AlpA family phage regulatory protein, from an unclassified Methylobacterium, poses a problem of mixed chemistry: its surface sets hydrophobic side chains beside acidic and basic ones. An antibody must cover the former while giving the latter suitable partners. Every structure and change in binding described here is computed, not measured.

Target, possibly one domain of the protein: MAHSYLDDLPREVASQIAMNRIVGAAEAASFCNYSLPHWRRLYRAKRVPAPVKLNGRKVGWKLGTLIEFNSQRSGY

Starting antibody Fv: VH: QVQLVESGGGLIQPGGSLRLSCAASGFTFSRNTMSWVRQAPGKGLEWVSVIINDRFTYYADSVKGRFTISRDNSKNTLYLQMNSLRAEDTAVYYCARVSLWRKLVSYWGQGTLVTVSS VL: QSALTQPPSASGSPGQSVTISCTGTSSDVVGYYYVSWYQQHPGKAPKLMIYEDSKRASGVPDRFSGSKSGNTASLTVSGLQAEDEADYYCSSDANTDPVLVFGGGTKLTVL

Predicted starting complex, target first:
Amino acid sequence: MAHSYLDDLPREVASQIAMNRIVGAAEAASFCNYSLPHWRRLYRAKRVPAPVKLNGRKVGWKLGTLIEFNSQRSGY
Amino acid sequence: QVQLVESGGGLIQPGGSLRLSCAASGFTFSRNTMSWVRQAPGKGLEWVSVIINDRFTYYADSVKGRFTISRDNSKNTLYLQMNSLRAEDTAVYYCARVSLWRKLVSYWGQGTLVTVSS
Amino acid sequence: QSALTQPPSASGSPGQSVTISCTGTSSDVVGYYYVSWYQQHPGKAPKLMIYEDSKRASGVPDRFSGSKSGNTASLTVSGLQAEDEADYYCSSDANTDPVLVFGGGTKLTVL
Repeated sequence: MAHSYLDDLPREVASQIAMNRIVGAAEAASFCNYSLPHWRRLYRAKRVPAPVKLNGRKVGWKLGTLIEFNSQRSGY
Repeated sequence: QVQLVESGGGLIQPGGSLRLSCAASGFTFSRNTMSWVRQAPGKGLEWVSVIINDRFTYYADSVKGRFTISRDNSKNTLYLQMNSLRAEDTAVYYCARVSLWRKLVSYWGQGTLVTVSS
Repeated sequence: QSALTQPPSASGSPGQSVTISCTGTSSDVVGYYYVSWYQQHPGKAPKLMIYEDSKRASGVPDRFSGSKSGNTASLTVSGLQAEDEADYYCSSDANTDPVLVFGGGTKLTVL
């Protein structure tokens, strides 16, 4: 059974990580099963979760938001 | 049409416990992020807790350790177990369908009143 | 500290326009995240009016409009009617909060 690294963690720890961890564009794309270029087009088009602002003009995504987005797309 | 119907509110003494229920219909419950939002009498809206799918839960600091959000997807029902109740927990509790990535509450139930008083 | 700030009250006469502001206390919060707006009549549940800054929810009259400039979102009610008298809340994200944050609410009075 394929699963995220969160599936191997205690529920409380997994929830803390999901709600607090911020990931970069490459990791967000991989987590949601898009190529990085495709992910960038989608977030500029506002068709995926909006990023949060990081230092130096970099952006990131809250992991819990990506988990929600994936749950809604997969239908599982 | 979407419906969210809360129940289980009432009058309770400080230190007591209540369990709130929210019966959902009109949408695919299991695919939706659900939340509890409360409103003290005459006050604004305060987020209480959220559950993403059936696994990831998070709580406002004011209720952490005392409240537990859960869901039963086979019954299309959301729950809030409230323990060690305090006077400041007095509020109308709304069941809410939310989207964290769209930053919205798409539907609100009618609310159930919890009064914590001696 | 970091919250959404709304004026506690606003008022207007029937037929006029009223604008309610929602300002993030951090410089990029409102300017970066989607803002939503909720209407709440006394004794009733809140109702979604505006989402994704400016989109009207289903069934919401076009006299309700949302906009955003800098770190301030605005809800404008034009052609003010008696039934618009209600409390209005904005909501958005904050960088330090993984869940939605609500403004303190604005009581709109129709004179």

Numbering is sequential along each chain. Antibody residues are marked VH or VL, and unmarked residues belong to the target. Each step is compared with the current lead, initially the starting Fv.

## Step 1: VH 52 and 100

Problem: What does VH Ile52Met/Leu100Ser do in CDR-H2 and CDR-H3?

Solution: Predicted binding is greatly reduced. VH Ile52 lies against Met19, Gly64 and Glu68, while VH Leu100 touches Glu68 and hydrogen-bonds to it through the backbone. The variant cannot be placed reliably, and neither swap can be singled out.

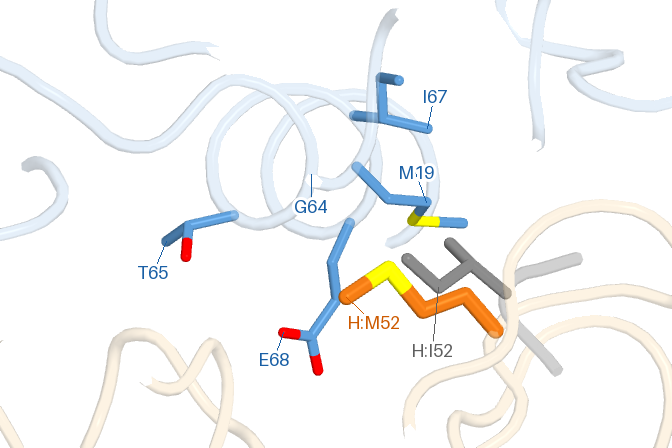
VH Ile52Met near Met19, Gly64 and Glu68, with the old side chain gray, the new one orange and the target blue. Throughout, dashed lines are the polar contacts of just the one model drawn; the description keeps to bonds found in a majority of the models.

## Step 2: VH 56

Problem: How does VH Phe56Ser, in CDR-H2, fare?

Solution: The predicted loss is large. The ring covers Leu6, Ala14, Ala18 and Ile67, and with serine no dependable pose emerges. A small polar group probably leaves this hydrophobic patch unfilled.

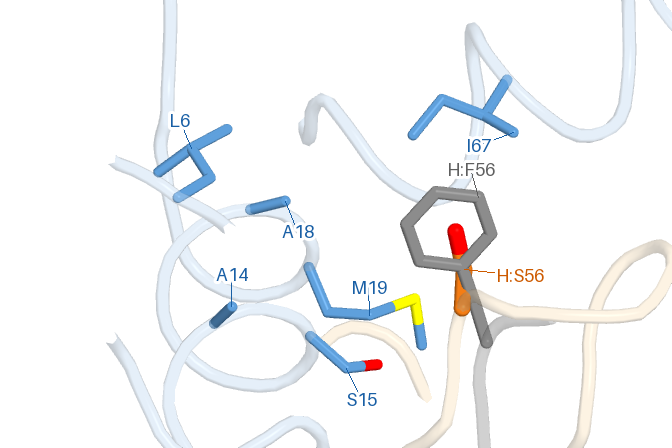
VH Phe56Ser beside Leu6, Ala14, Ala18 and Ile67.

## Step 3: VH 100

Problem: What follows from VH Leu100Arg?

Solution: Computed binding goes down sharply. Leucine rests against Glu68, and although arginine could in principle pair with that acid, its pose is uncertain. Fit may matter more here than opposite charge.

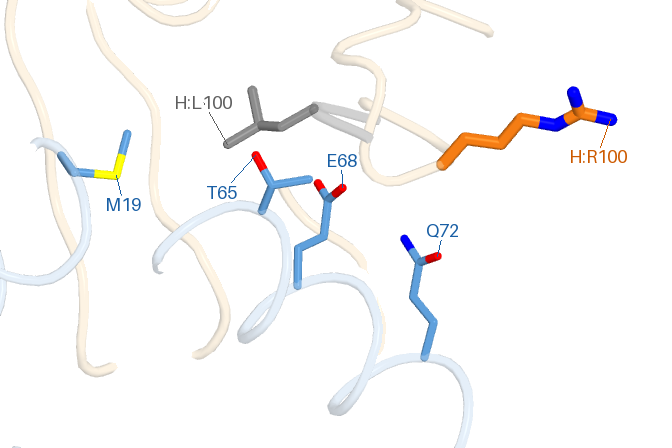
VH Leu100Arg, laid onto the earlier pose, near Thr65 and Glu68.

## Step 4: VH 54 and VL 98

Problem: What happens with VH Asp54Pro in CDR-H2 and VL Pro98Leu in CDR-L3?

Solution: This is a poorer predicted binder. VH 54 loses its backbone hydrogen bond to Arg11, and VL 98 its hold on Met19. Neighbouring CDR-H2 contacts with Leu6, Asp7 and Ser71 also go. Either swap could be reshaping its loop.

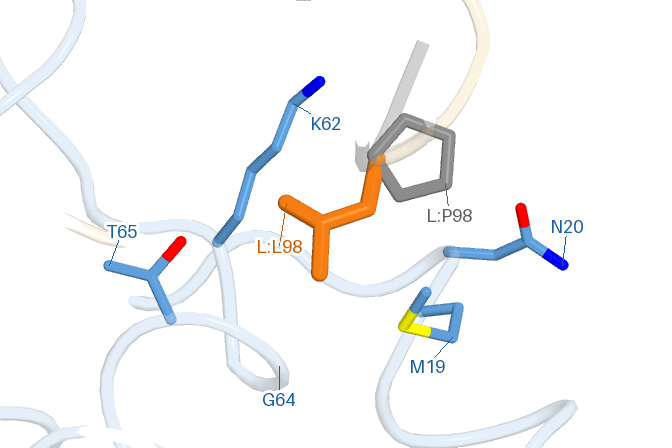
VL Pro98Leu near Met19 and Lys62.

## Step 5: VH 56 and VL 97

Problem: What is the effect of VH Phe56Tyr with VL Asp97Asn in CDR-L3?

Solution: Predicted binding is improved, and this becomes the current lead. Tyrosine covers the same hydrophobic patch, and asparagine keeps the backbone hydrogen bond to Lys62. VH Arg55 gains a backbone bond to Ser15 but loses its Asp7 salt bridge, and contacts with Ser71 and Arg47 lapse. These shifts neither explain the gain nor assign it to one swap.

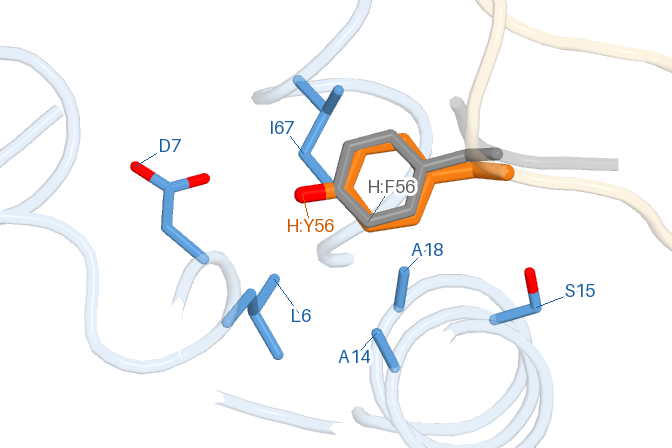
VH Phe56Tyr beside Leu6, Ala14, Ala18 and Ile67.

## Step 6: VH 100 and VL 33

Problem: How does VH Leu100Lys fare alongside VL Tyr33His in CDR-L1?

Solution: The pair brings a large predicted loss. Lysine keeps the backbone bond to Glu68 but puts positive charge near Lys62. Histidine only grazes Val52, whereas tyrosine presses against it and hydrogen-bonds to the Lys53 backbone. Repulsion and lost packing may both contribute.

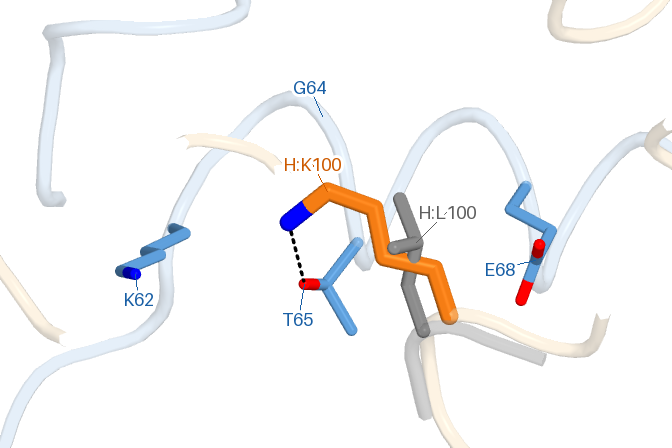
VH Leu100Lys near Lys62 and Glu68.

## Step 7: VL 32

Problem: What does VL Tyr32Ala do in CDR-L1?

Solution: Predicted binding is essentially unchanged, and the current lead stays. Tyrosine lies on Pro51 and Val52, while alanine scarcely reaches Val52 or Lys53. The ring apparently contributes little overall.

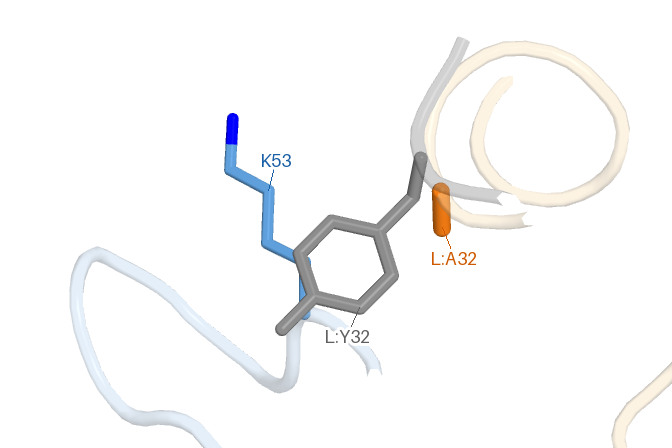
VL Tyr32Ala near Lys53, with the old binder laid onto the new pose.

## Step 8: VL 32

Problem: What about VL Tyr32Glu?

Solution: Computed binding holds about level, so the swap is not kept. Glutamate trades Pro51 and Val52 for contact with Lys53, without a salt bridge, while VL Asp28 stops packing there. This position seems tolerant.

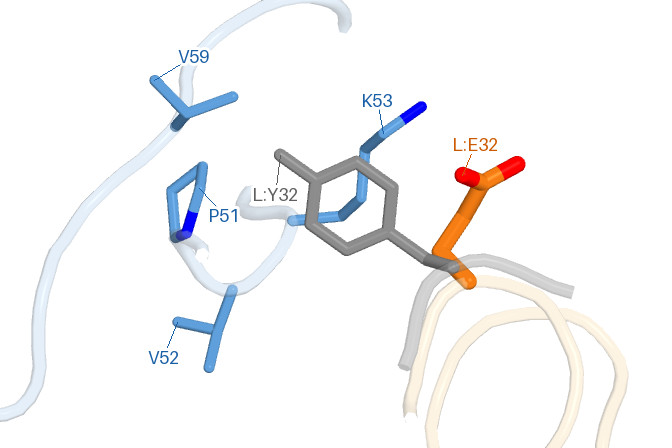
VL Tyr32Glu beside Pro51, Val52 and Lys53.

## Step 9: VH 99

Problem: What comes of VH Ser99Asp in CDR-H3?

Solution: The variant is a far poorer predicted binder. Serine hydrogen-bonds to Glu68, whereas aspartate sets one negative charge beside another, a likely source of repulsion. VH Trp101 also loses its hydrogen bond to Gln72.

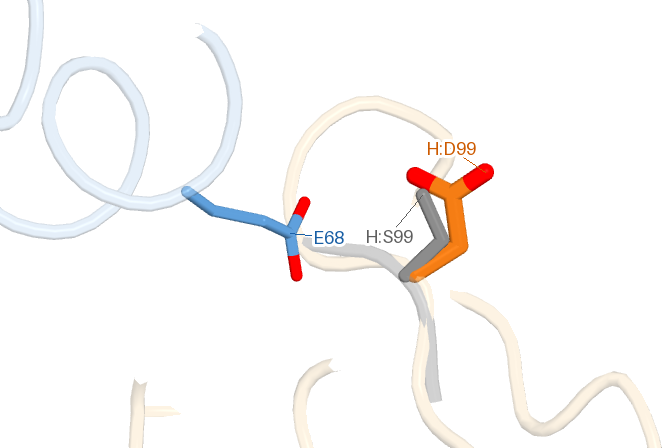
VH Ser99Asp next to Glu68.

## Step 10: VH 58

Problem: How does VH Tyr58Pro, in CDR-H2, affect the design?

Solution: Predicted binding is reduced. Tyrosine touches Met19 and hydrogen-bonds to Asn20, but proline keeps only Met19, and VH Ile52 leaves Gly64. Its smaller surface and constrained backbone probably fit less well.

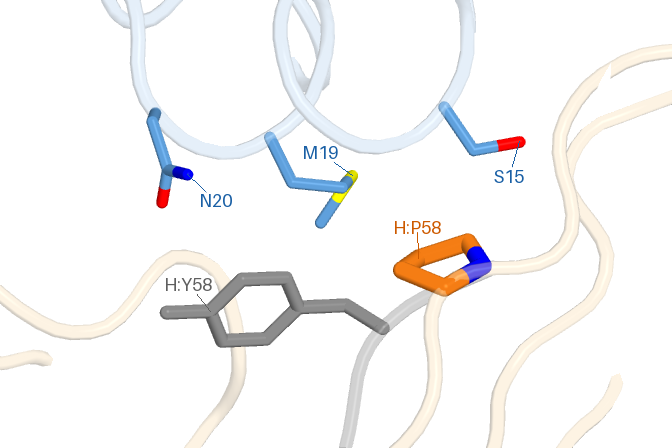
VH Tyr58Pro near Met19 and Asn20.

## Step 11: VH 99

Problem: What does VH Ser99Arg bring?

Solution: Computed binding goes down. Arginine gives up serine's hydrogen bond and merely brushes Glu68 and Gln72. Together with step 9, this suggests that a small, neutral hydrogen-bond donor suits the position.

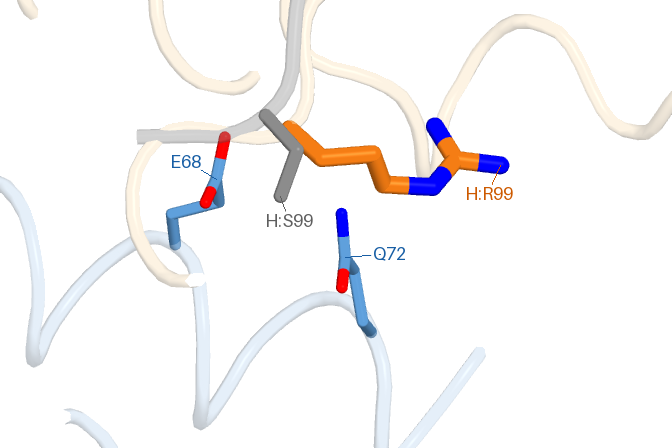
VH Ser99Arg near Glu68 and Gln72.

## Step 12: VH 53

Problem: What happens with VH Asn53Leu in CDR-H2?

Solution: There is a predicted gain, and the swap joins the current lead. Asparagine by now hardly reaches Ile67 or Ser71, while leucine settles against Ser71. VH Arg31 adds a backbone hydrogen bond to Gln72. Nonpolar packing plausibly serves better than an amide with no steady partner.

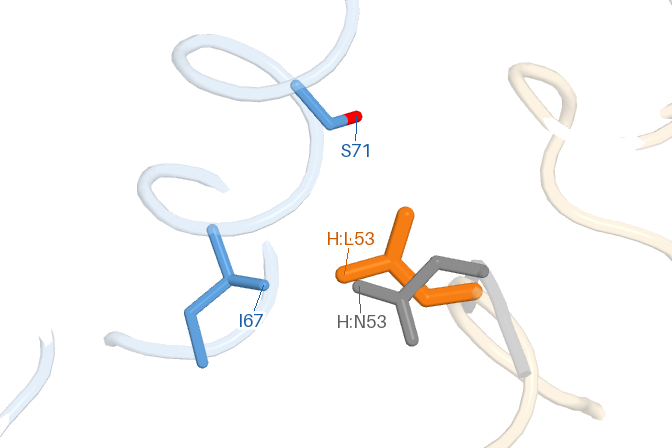
VH Asn53Leu beside Ile67 and Ser71.

## Step 13: VL 93

Problem: How does VL Asp93Ser, in CDR-L3, fare?

Solution: The result is a predicted loss. Aspartate forms a salt bridge with Lys62, while serine makes no lasting contact, so the missing charge pair is the likely cause. VH contacts with Thr65 and Gln72 also drop away.

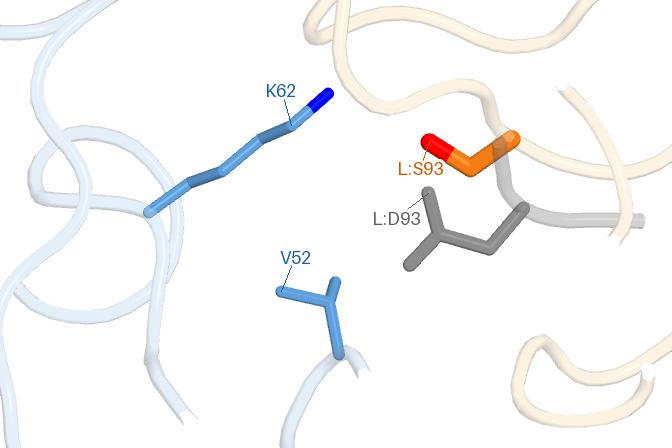
VL Asp93Ser near Val52 and Lys62.

## Step 14: VH 100

Problem: What is the effect of VH Leu100Asp?

Solution: Predicted binding is greatly reduced. Leucine fits against Thr65 and Glu68, and the aspartate variant has no reliable pose. Repulsion from Glu68 is possible, but every polar replacement tried, alone or paired, fares badly, pointing to a need for hydrophobic packing.

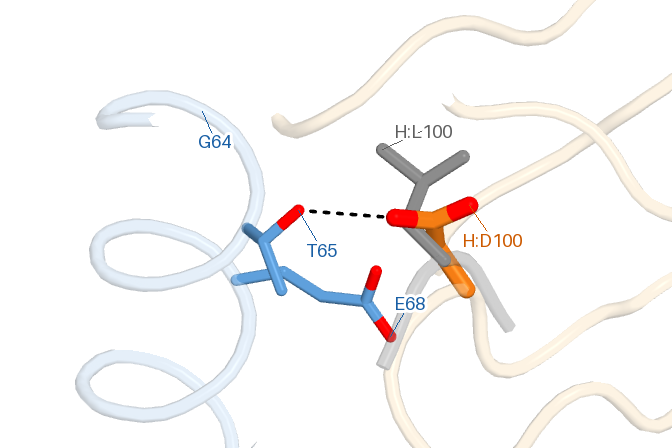
VH Leu100Asp near Thr65 and Glu68.

## Step 15: VH 56 and 58

Problem: What does VH Tyr56Trp/Tyr58Phe do?

Solution: Computed binding goes down. Tryptophan keeps the hydrophobic patch and adds His3, while phenylalanine keeps Met19 and adds Ser15. VH Arg55 regains its Asp7 salt bridge, but hydrogen bonds from VH Arg55 to Leu9 and VH Arg31 to Gln72 disappear. Added contacts need not mean better fit, and neither swap is isolated.

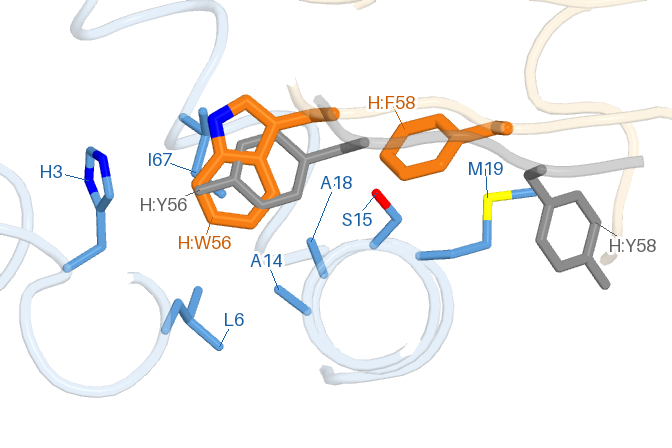
VH Tyr56Trp/Tyr58Phe near His3, Leu6, Ser15 and Met19.

## Step 16: VH 58

Problem: What follows from VH Tyr58Trp?

Solution: This is a better predicted binder and becomes the current lead. Both rings rest on Met19, so the contacts alone do not explain the gain. The broader indole may cover the methionine more fully.

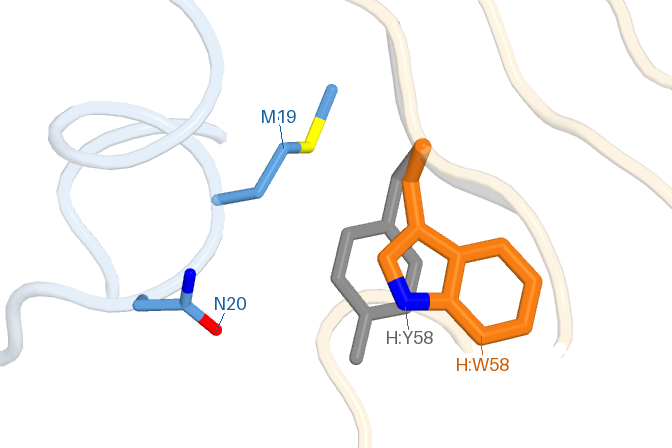
VH Tyr58Trp beside Met19 and Asn20.

## The resulting design

The best design carries VH Asn53Leu/Phe56Tyr/Tyr58Trp and VL Asp97Asn. It has a confidently modelled interface and a large predicted gain over the start.

Final Fv: VH: QVQLVESGGGLIQPGGSLRLSCAASGFTFSRNTMSWVRQAPGKGLEWVSVIILDRYTWYADSVKGRFTISRDNSKNTLYLQMNSLRAEDTAVYYCARVSLWRKLVSYWGQGTLVTVSS VL: QSALTQPPSASGSPGQSVTISCTGTSSDVVGYYYVSWYQQHPGKAPKLMIYEDSKRASGVPDRFSGSKSGNTASLTVSGLQAEDEADYYCSSDANTNPVLVFGGGTKLTVL

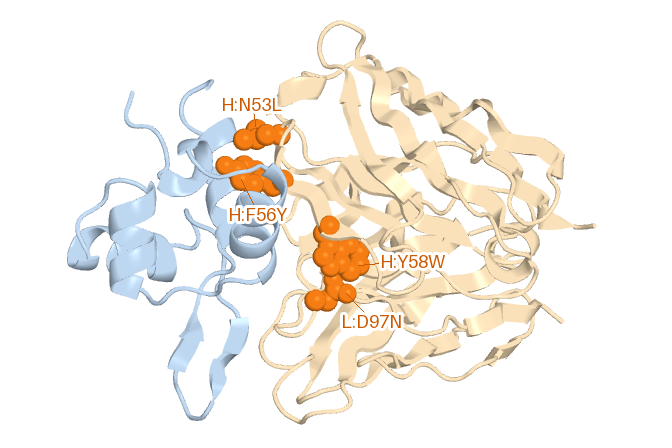
The final complex, with the target pale blue, the binder pale orange and side chains changed from the start as orange spheres.

## What this target wants

In CDR-H2, the predictions favor phenylalanine or tyrosine at VH 56 over Leu6, Ala14, Ala18 and Ile67, tryptophan at VH 58 on Met19, and leucine at VH 53 against Ser71. Around Glu68, they favor small, neutral VH Ser99 and hydrophobic VH Leu100. Lys62 is best met by an acid at VL 93, whereas VL 32 accepts quite different side chains. VH Ile52 and VH Trp101 also pack in the modelled interface, though neither is tested alone.

The predictions argue against shrinking the rings at VH 56 or 58, removing the acid at VL 93, and placing either charge at VH 99 or 100, however inviting Glu68 looks as a salt-bridge partner.